# Design review: a minibinder for rice salt stress-induced protein

The starting design is a 75-residue minibinder that meets its target, the salt stress-induced protein of Oryza sativa subsp. indica, through two helices, their connecting loop and a strand.

Target sequence: TLVKIGLWGGNGGSAQDISVPPKKLLGVTIYSSDAIRSIAFNYIGVDGQEYAIGPWGGGEGTSTEIKLGSSEHIKEISGTHGPVYDLADIVTYLKIVTSANNTYEAGVPNGKEFSIPLQDSGHVVGFFGRSGTLIDAIGIYVHP

Starting design: SKEKRRVKKEIEDLAAELQVLDKEFYALPGTDSVLNKKITTVILQIIKVIRDNDPEVVKGMHFPFAGGLQIEILN

Co-folded model of the target and the binder:
Amino acid sequence: TLVKIGLWGGNGGSAQDISVPPKKLLGVTIYSSDAIRSIAFNYIGVDGQEYAIGPWGGGEGTSTEIKLGSSEHIKEISGTHGPVYDLADIVTYLKIVTSANNTYEAGVPNGKEFSIPLQDSGHVVGFFGRSGTLIDAIGIYVHP
Amino acid sequence: SKEKRRVKKEIEDLAAELQVLDKEFYALPGTDSVLNKKITTVILQIIKVIRDNDPEVVKGMHFPFAGGLQIEILN
């Protein structure tokens, strides 16, 4: 079973999504400043093929690179979205915690909070959202 | 079946609760950690019902919320 949850953020930019349903997330790369600037990720689809997605958004800023081990999953994602620069609603901060208790943070908290601390075997396997030169909004694909 | 309808209603009731909370949250001028925690709890409850039951029961359900949040059950 696969569940889409989102979006957190604003209505700017253009929609970004994936076509092949994700089975297993392999890694995530985030660029950030006072906001989340871009996200890229790679995953194994239900067809057994690897897909490299993005980068969505612009670029530049501080790099946060998450490479998941063979039994390692993203179990928690949280963040904030709100006004930054001259934009009304952008993803400003993300925090990701893995099943190995590795913690990754990007951006600077500002605005409305969201938090999805998945329990038991629940984990994040992919992303969708909205982007322009920054990440306007983010959503997640979850295996519950 | 009775079980299938019961599970679907449980998720629909949780989604209705989430709709109310999400509307309250996004009507605020800022954030509210207590209200955010309530929202998170309901989302996790929905995920648990999906996990604990036959996915064919809930396949294709989609819950748009006023604050832009959606929950869509695939496959």
């Amino acid at each position: 079973t696969l569940v889409k949850i989102g979006l957190w953020g604003g209505n700017g930019g253009s929609a970004q999504d994936i076509s092949v349903p994700p089975k297993k997330l392999l890694g995530v790369t985030i660029y950030s400043s006072d906001a989340i600037r871009s996200i890229a990720f790679n995953y194994i689809g239900v067809d057994g093929q690897e897909y490299a997605i993005g980068p969505w958004g612009g670029g530049e800023g501080t790099s946060t690179e998450i490479k998941l081990g063979s039994s390692e999953h993203i179990k928690e994602i949280s963040g904030t979205h709100g006004p930054v620069y001259d934009l009304a609603d952008i993803v400003t901060y993300l925090k990701i915690v893995t099943s190995a208790n590795n913690t990754y943070e990007a951006g600077v908290p500002n605005g409305k909070e969201f938090s999805i601390p998945l329990q038991d075997s629940g984990h994040v396997v992919g992303f969708f959202g909205r982007s322009g030169t920054l990440i306007d909004a983010i959503g997640i694909y979850v295996h519950p | 079946s009775k079980e299938k309808r019961r599970v679907k209603k449980e998720i629909e009731d949780l989604a209705a609760e989430l709709q109310v909370l999400d509307k309250e949250f996004y009507a605020l001028p800022g954030t509210d950690s207590v209200l955010n925690k309530k929202i998170t709890t309901v989302i996790l409850q929905i995920i648990k019902v999906i996990r604990d039951n036959d996915p064919e029961v809930v396949k294709g359900m989609h819950f748009p919320f006023a604050g832009g949040l959606q929950i869509e059950i695939l496959n």

The end of the binder's first helix and the following loop sit against target Lys112 and Glu113. Its second helix runs along target Ser115 to Asp120 and also reaches Val3, Ile5 and Pro144. Binder residues 68 to 74 pair, backbone to backbone, with the target's N-terminal strand.

All structures and effects on binding described here are computed, not measured. Each trial mutates the running best, which is initially the starting design.

## Trial 1: p.Thr31Tyr + p.Leu44Met

Binder loop residue Thr31 touches target Lys112 and hydrogen-bonds to the backbone and side chain of Glu113. Leu44, in the binder's second helix, rests on target Pro117 and Leu118. Predicted binding is weaker, and the pair is dropped.

Tyr31 loses the bond to the target backbone, Met44 adds target Ile116, and binder Tyr26 leaves target His81 and Lys112. The bulky ring may fit the loop poorly, though neither mutation is isolated.

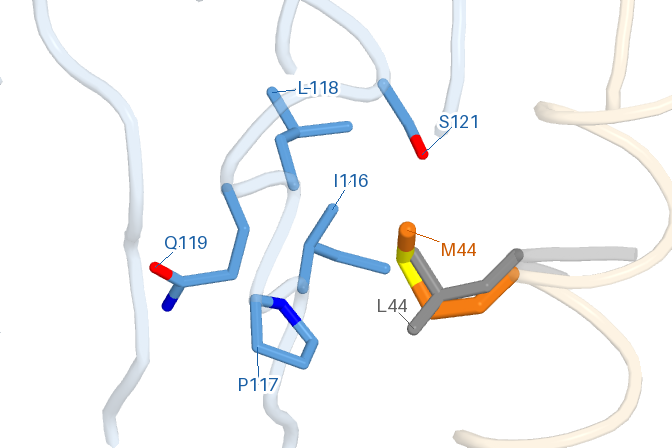
Binder p.Leu44Met beside target Ile116, Pro117 and Leu118, with the old side chain gray, the new one orange and target residues blue. The close-ups each come from a single predicted structure, whose polar contacts are dashed; the description keeps to bonds found in a majority of the models.

## Trial 2: p.Pro55Asn + p.Gly68Asn

In the binder's loops, Pro55 grazes target Thr1 and Gly68 shares a backbone hydrogen bond with target Leu7. The variant is predicted to bind better and becomes the running best.

Asn55 hydrogen-bonds to target Thr1. Asn68 keeps the backbone pairing and adds bonds to target Asn11 and the Gly9 backbone. Amides plausibly suit these polar groups, but either mutation could be responsible.

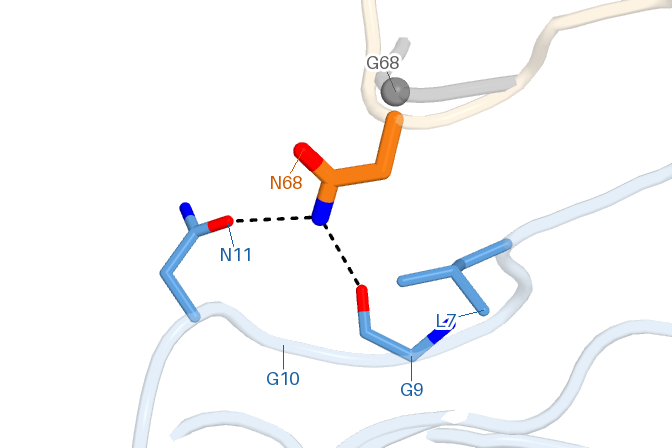
Binder p.Gly68Asn with target Leu7, Gly9, Gly10 and Asn11.

## Trial 3: p.Arg51Lys

Arg51, in the binder's second helix, forms a salt bridge with target Asp120 and hydrogen-bonds to the backbones of Gln119 and Pro144. Lysine underperforms in silico, so arginine stays.

Lys51 trades those interactions for a bond to the target's Asp120 backbone, while lying against Ser121 and Pro144. Binder Ile47 and Ile50 also lose contacts, so the cost may reflect looser helix packing in this particular design.

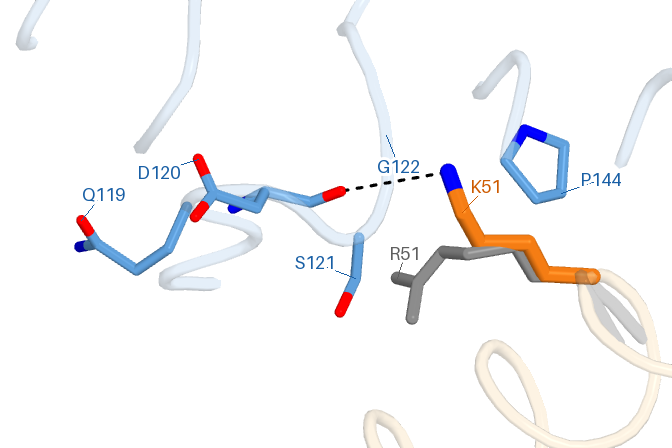
Binder p.Arg51Lys near target Asp120, Ser121 and Pro144.

## Trial 4: p.Asp22Ser + p.Asn36Ala

Asp22, in the binder's first helix, has no lasting target contact, while Asn36, in the second, leans on target Glu113. The result is a slight predicted gain, and both mutations are carried forward.

Ser22 stays off the interface, Ala36 only brushes target Glu113, and binder Tyr26 returns to target His81 and Lys112. Smaller side chains may let this region settle, but their own contacts do not explain the gain.

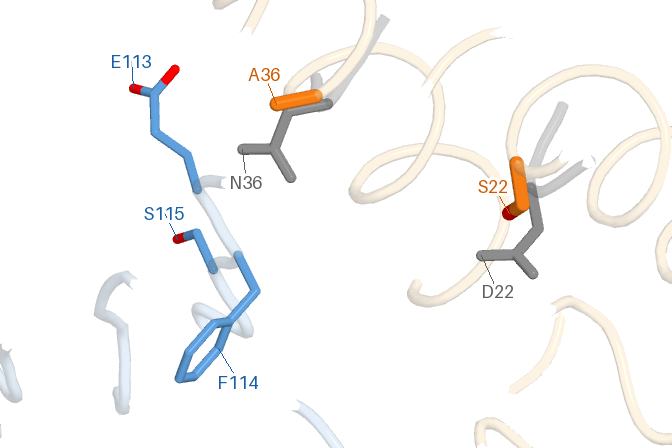
Binder p.Asp22Ser + p.Asn36Ala with target Glu113, Phe114 and Ser115.

## Trial 5: p.Tyr26Glu + p.Ile50Phe

Tyr26, in the binder's first helix, hydrogen-bonds to target His81 and lies against Lys112. Ile50, in its second helix, touches target Val3 and Pro144. Predicted binding is far weaker, and the running best stands.

Glu26 hardly reaches target Lys112, Phe50 keeps only target Val3, and binder Arg51 loses its salt bridge. Glutamate probably cannot replace the aromatic surface, and phenylalanine may crowd the helix end, but their shares are unknown.

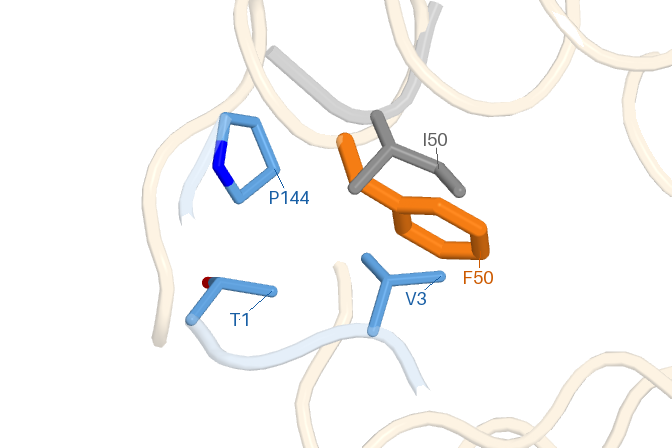
Binder p.Ile50Phe beside target Thr1, Val3 and Pro144.

## Trial 6: p.Thr31Lys + p.Ile71Asp

Binder Thr31 hydrogen-bonds to target Glu113, and Ile71, on the binder's strand, sits against target Ile5. A large predicted loss follows, and neither mutation is kept.

The binder shifts on the target. Lys31 meets target Gly111 instead, Asp71 only skims target Asn11, and binder Ser33 loses its bond to target Glu113. Placing a charge at a hydrophobic contact and removing the loop's hydrogen bonds are both plausible causes.

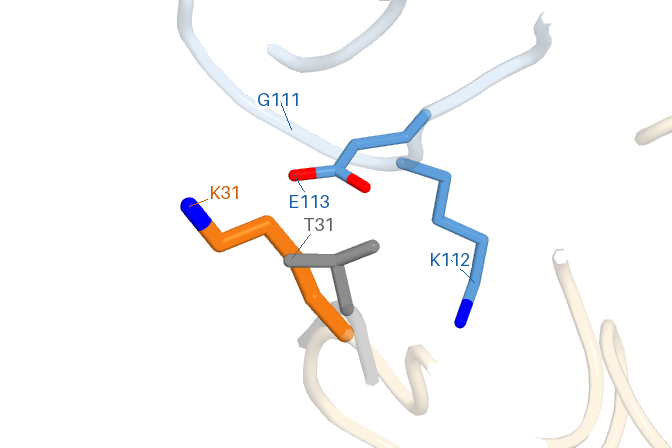
Binder p.Thr31Lys with target Gly111, Lys112 and Glu113.

## Trial 7: p.Leu28Gln + p.Gly30Trp

Binder loop residues Leu28 and Gly30 hydrogen-bond through their backbones to target Lys112. Predicted binding is essentially unchanged, so the pair is set aside.

Gln28 and Trp30 make the same bonds and add no contacts of their own. These positions seem tolerant because the main chain does the work.

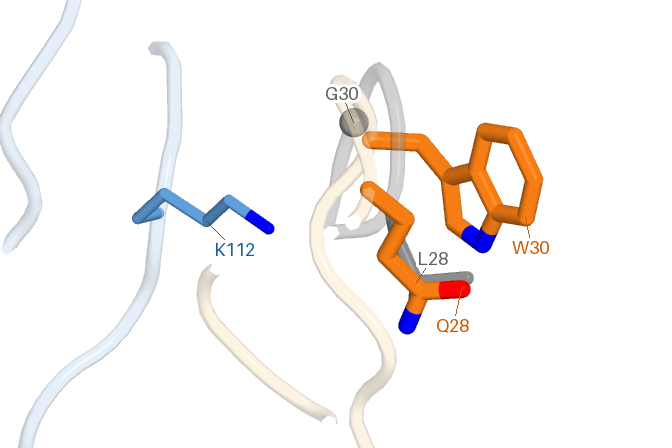
Binder p.Leu28Gln + p.Gly30Trp around target Lys112.

## Trial 8: p.Thr31Phe + p.Leu69Phe

Binder Thr31 bonds to target Glu113, while Leu69, on the binder's strand, covers target Gly6, Leu7 and Trp8. The combination is predicted to impair binding and is discarded.

Phe69 gains target Ile5 and gives up Leu7. Phe31 still touches target Glu113, but neither it nor binder Ser33 hydrogen-bonds there. The missing hydroxyl is a likely contributor, although a cost from Phe69 cannot be excluded.

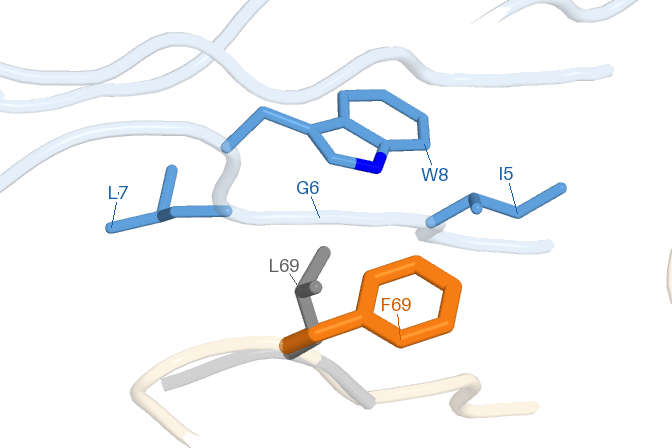
Binder p.Leu69Phe against target Ile5, Gly6, Leu7 and Trp8.

## Trial 9: p.Arg51Ala + p.Asn68His

Binder Arg51 forms a salt bridge with target Asp120 and touches Pro144, while binder Asn68 bonds to target Leu7 and Asn11. The variant performs about equally in silico and is not adopted.

Ala51 retains only target Pro144. His68 spreads across target Leu7, Gly9, Gly10 and Asn11. Its broader contact may offset the missing salt bridge, or both changes may matter little.

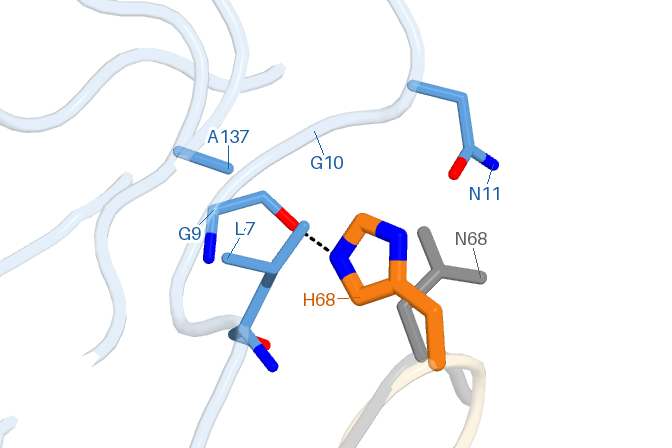
Binder p.Asn68His near target Leu7, Gly9, Gly10 and Asn11.

## Trial 10: p.Asp54Glu

Binder loop residue Asp54 makes no consistent contact with the target. Glutamate is predicted to improve binding slightly and joins the running best.

Glu54 just reaches target Thr1, which binder Asn55 releases. Binder Leu44, Ile50 and Arg51 gain contacts with target Leu118, Thr1 and Gln119, respectively. The benefit may therefore come indirectly, from a better-seated second helix.

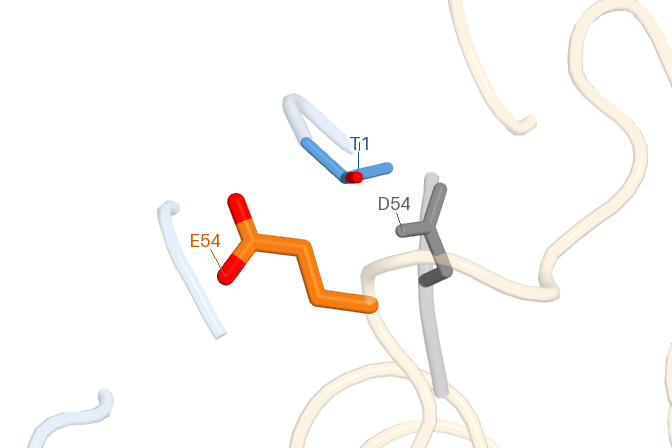
Binder p.Asp54Glu beside target Thr1.

## Trial 11: p.Thr31Tyr + p.Glu54Thr

Binder Thr31 touches target Lys112 and bonds to Glu113, while binder Glu54 lightly contacts target Thr1. This variant is predicted to bind worse and is dropped.

Thr54 keeps a similarly faint contact. Tyr31 rests on target Glu113 without hydrogen-bonding, and binder Ser33 loses its bond there too. This again suggests that a large side chain disturbs the polar network, though position 31 is not changed alone.

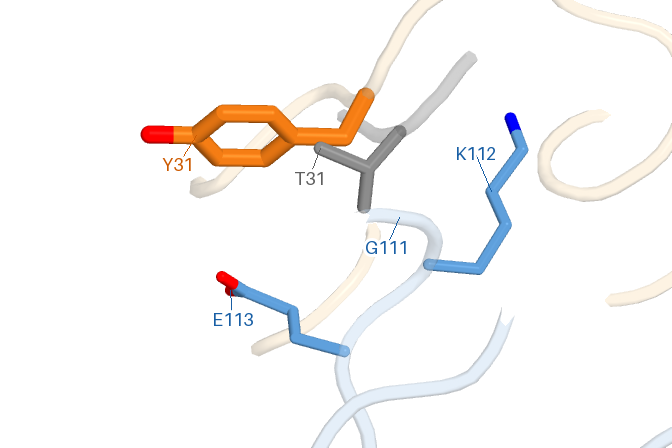
Binder p.Thr31Tyr with target Gly111, Lys112 and Glu113.

## Trial 12: p.Gly30Glu + p.Asn68Gly

Binder Gly30 bonds through its backbone to target Lys112, and binder Asn68 bonds to target Leu7, Gly9 and Asn11. Predicted binding holds steady, and the running best is retained.

Glu30 and Gly68 keep only their main-chain bonds, to target Lys112 and Leu7. Unless Glu30 compensates, the Asn68 side chain seems dispensable here, which cautions against crediting it for trial 2.

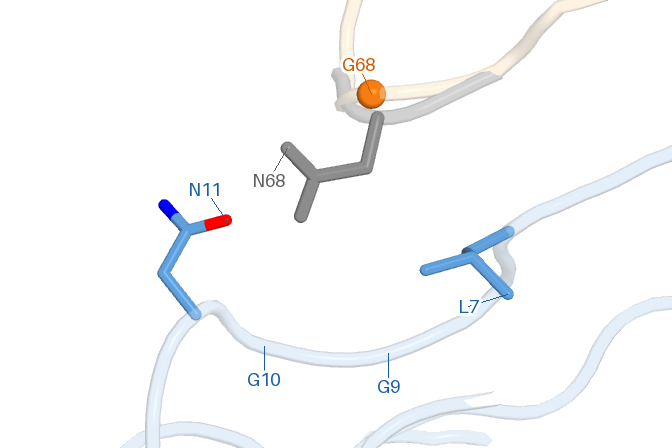
Binder p.Asn68Gly beside target Leu7, Gly9, Gly10 and Asn11.

## Trial 13: p.Glu72Trp

Glu72, on the binder's strand, pairs with the backbone of target Lys4. Tryptophan brings no clear predicted gain or loss and is not kept.

Trp72 preserves the pairing and lies against target Lys4 and Phe128, while binder Arg51 loses its salt bridge. The extra surface may be worth little, or be offset by that rearrangement.

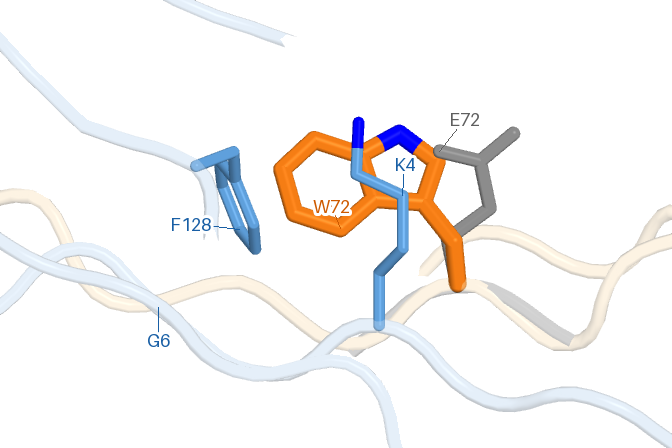
Binder p.Glu72Trp with target Lys4, Gly6 and Phe128.

## Trial 14: p.Gly30Glu + p.Arg51Lys

The backbone of binder Gly30 bonds to target Lys112, and binder Arg51 engages target Gln119, Asp120 and Pro144. The variant is predicted to bind about as well, leaving the running best in place.

Glu30 keeps the backbone bond. Lys51 touches target Ser121 and Pro144 without a salt bridge, and binder Glu54 gains hydrogen bonds to target Thr1. These may compensate, or arginine may matter less than it does in trial 3.

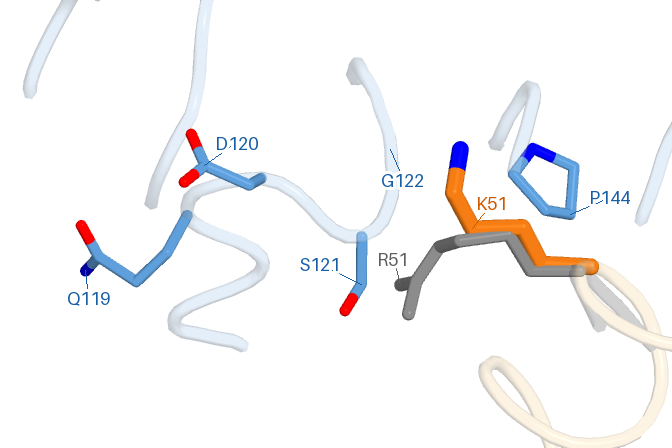
Binder p.Arg51Lys near target Gln119, Asp120, Ser121 and Pro144.

## Trial 15: p.Glu72Val

Binder Glu72 shares a main-chain hydrogen bond with target Lys4. Valine is roughly neutral in silico, and glutamate stays.

Val72 maintains that bond. With acidic, aromatic and branched side chains performing alike, this position probably contributes mainly through strand pairing.

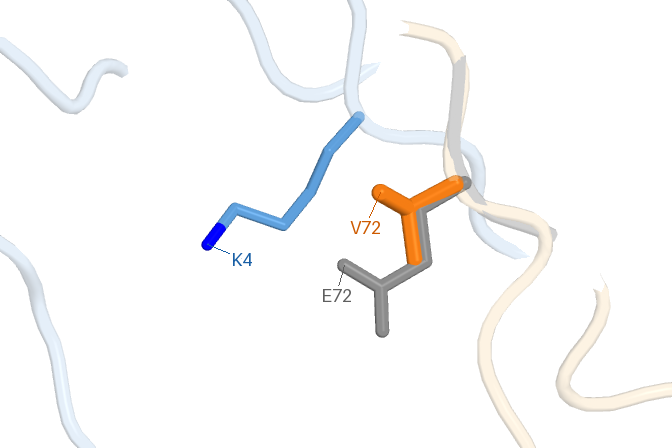
Binder p.Glu72Val beside target Lys4.

## Trial 16: p.Arg51Lys

Binder Arg51 holds its salt bridge with target Asp120 and its bonds to the Gln119 and Pro144 backbones. Predicted binding is about the same with lysine, which is not adopted.

Lys51 merely rests against target Ser121 and Pro144, so the tolerance in trial 14 does not require Glu30. The penalty in trial 3 may depend on the surrounding design, which now includes Ser22, Ala36 and Glu54, but the contacts do not explain the difference.

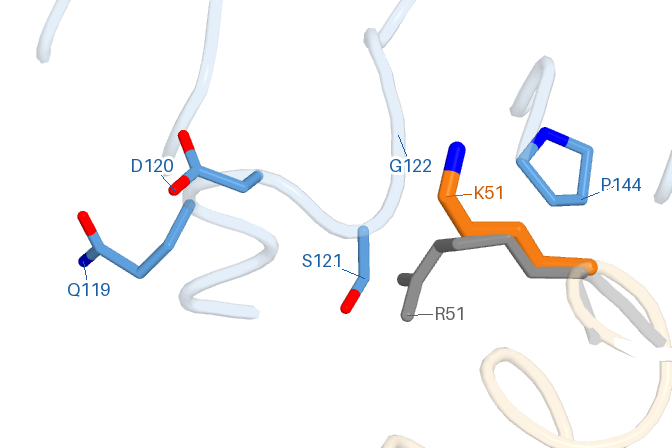
Binder p.Arg51Lys with target Gln119 to Gly122 and Pro144.

## Trial 17: p.Gln70Tyr

Gln70, on the binder's strand, pairs with the backbone of target Gly6. Predicted binding scarcely moves, and glutamine remains.

Tyr70 keeps the pairing and adds contact with target Gly6 and Phe128. As at binder position 72, an aromatic ring on this surface appears to be accommodated without benefit.

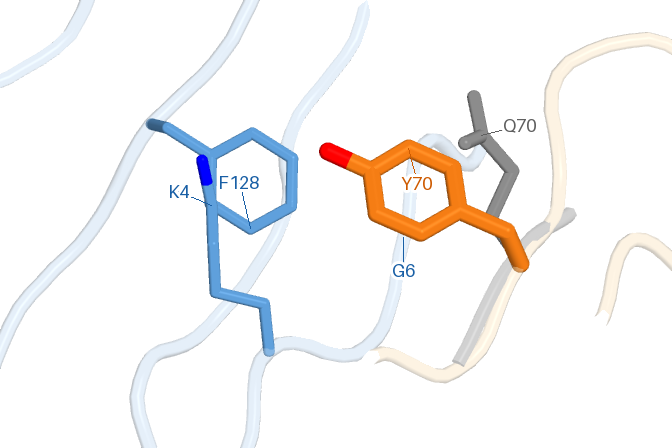
Binder p.Gln70Tyr near target Lys4, Gly6 and Phe128.

## The final design

The overall best comes from trial 10 and carries p.Asp22Ser + p.Asn36Ala + p.Asp54Glu + p.Pro55Asn + p.Gly68Asn. It is predicted to bind far better than the starting design, and its interface is modelled with confidence.

Final design: SKEKRRVKKEIEDLAAELQVLSKEFYALPGTDSVLAKKITTVILQIIKVIRDNENEVVKGMHFPFAGNLQIEILN

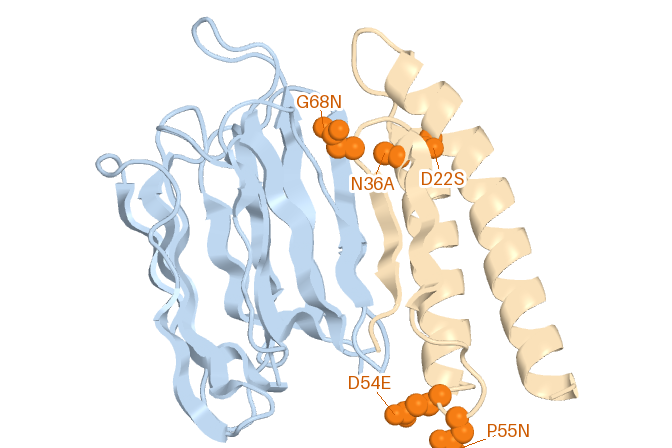
The whole final complex, with the target pale blue, the binder pale orange and side chains that differ from the start as orange spheres.

## What this target wants from a binder

The predictions favor a binder strand paired with target Leu2 to Leu7, with hydrophobic side chains at binder positions 69, 71 and 74. Positions 70 and 72, like loop positions 28 and 30, bond through the backbone and tolerate the replacements tried, with no predicted reward for added bulk.

At target Lys112 and Glu113, the favored designs offer small hydroxyl side chains, binder Thr31 and Ser33, with aromatic Tyr26 nearby. Every variant that enlarges Thr31 underperforms in silico, although each carries a second mutation.

Along the second helix, binder Thr40 bonds to the target's Ser115 backbone, and aliphatic Ile43, Leu44, Ile47 and Ile50 cover target Val3, Ile5, Ile116 to Leu118 and Pro144. None of these binder residues is varied alone. Arginine is a reasonable default at binder position 51, though its salt bridge appears dispensable in later designs. The predictions slightly favor binder Glu54, and support Asn55 with Asn68, and more modestly Ser22 with Ala36, only as pairs.

The predictions argue most strongly against p.Tyr26Glu + p.Ile50Phe and p.Thr31Lys + p.Ile71Asp. Both include an acidic residue in place of an aromatic or aliphatic contact, so that kind of exchange, along with bulk at binder position 31, is the first thing to avoid.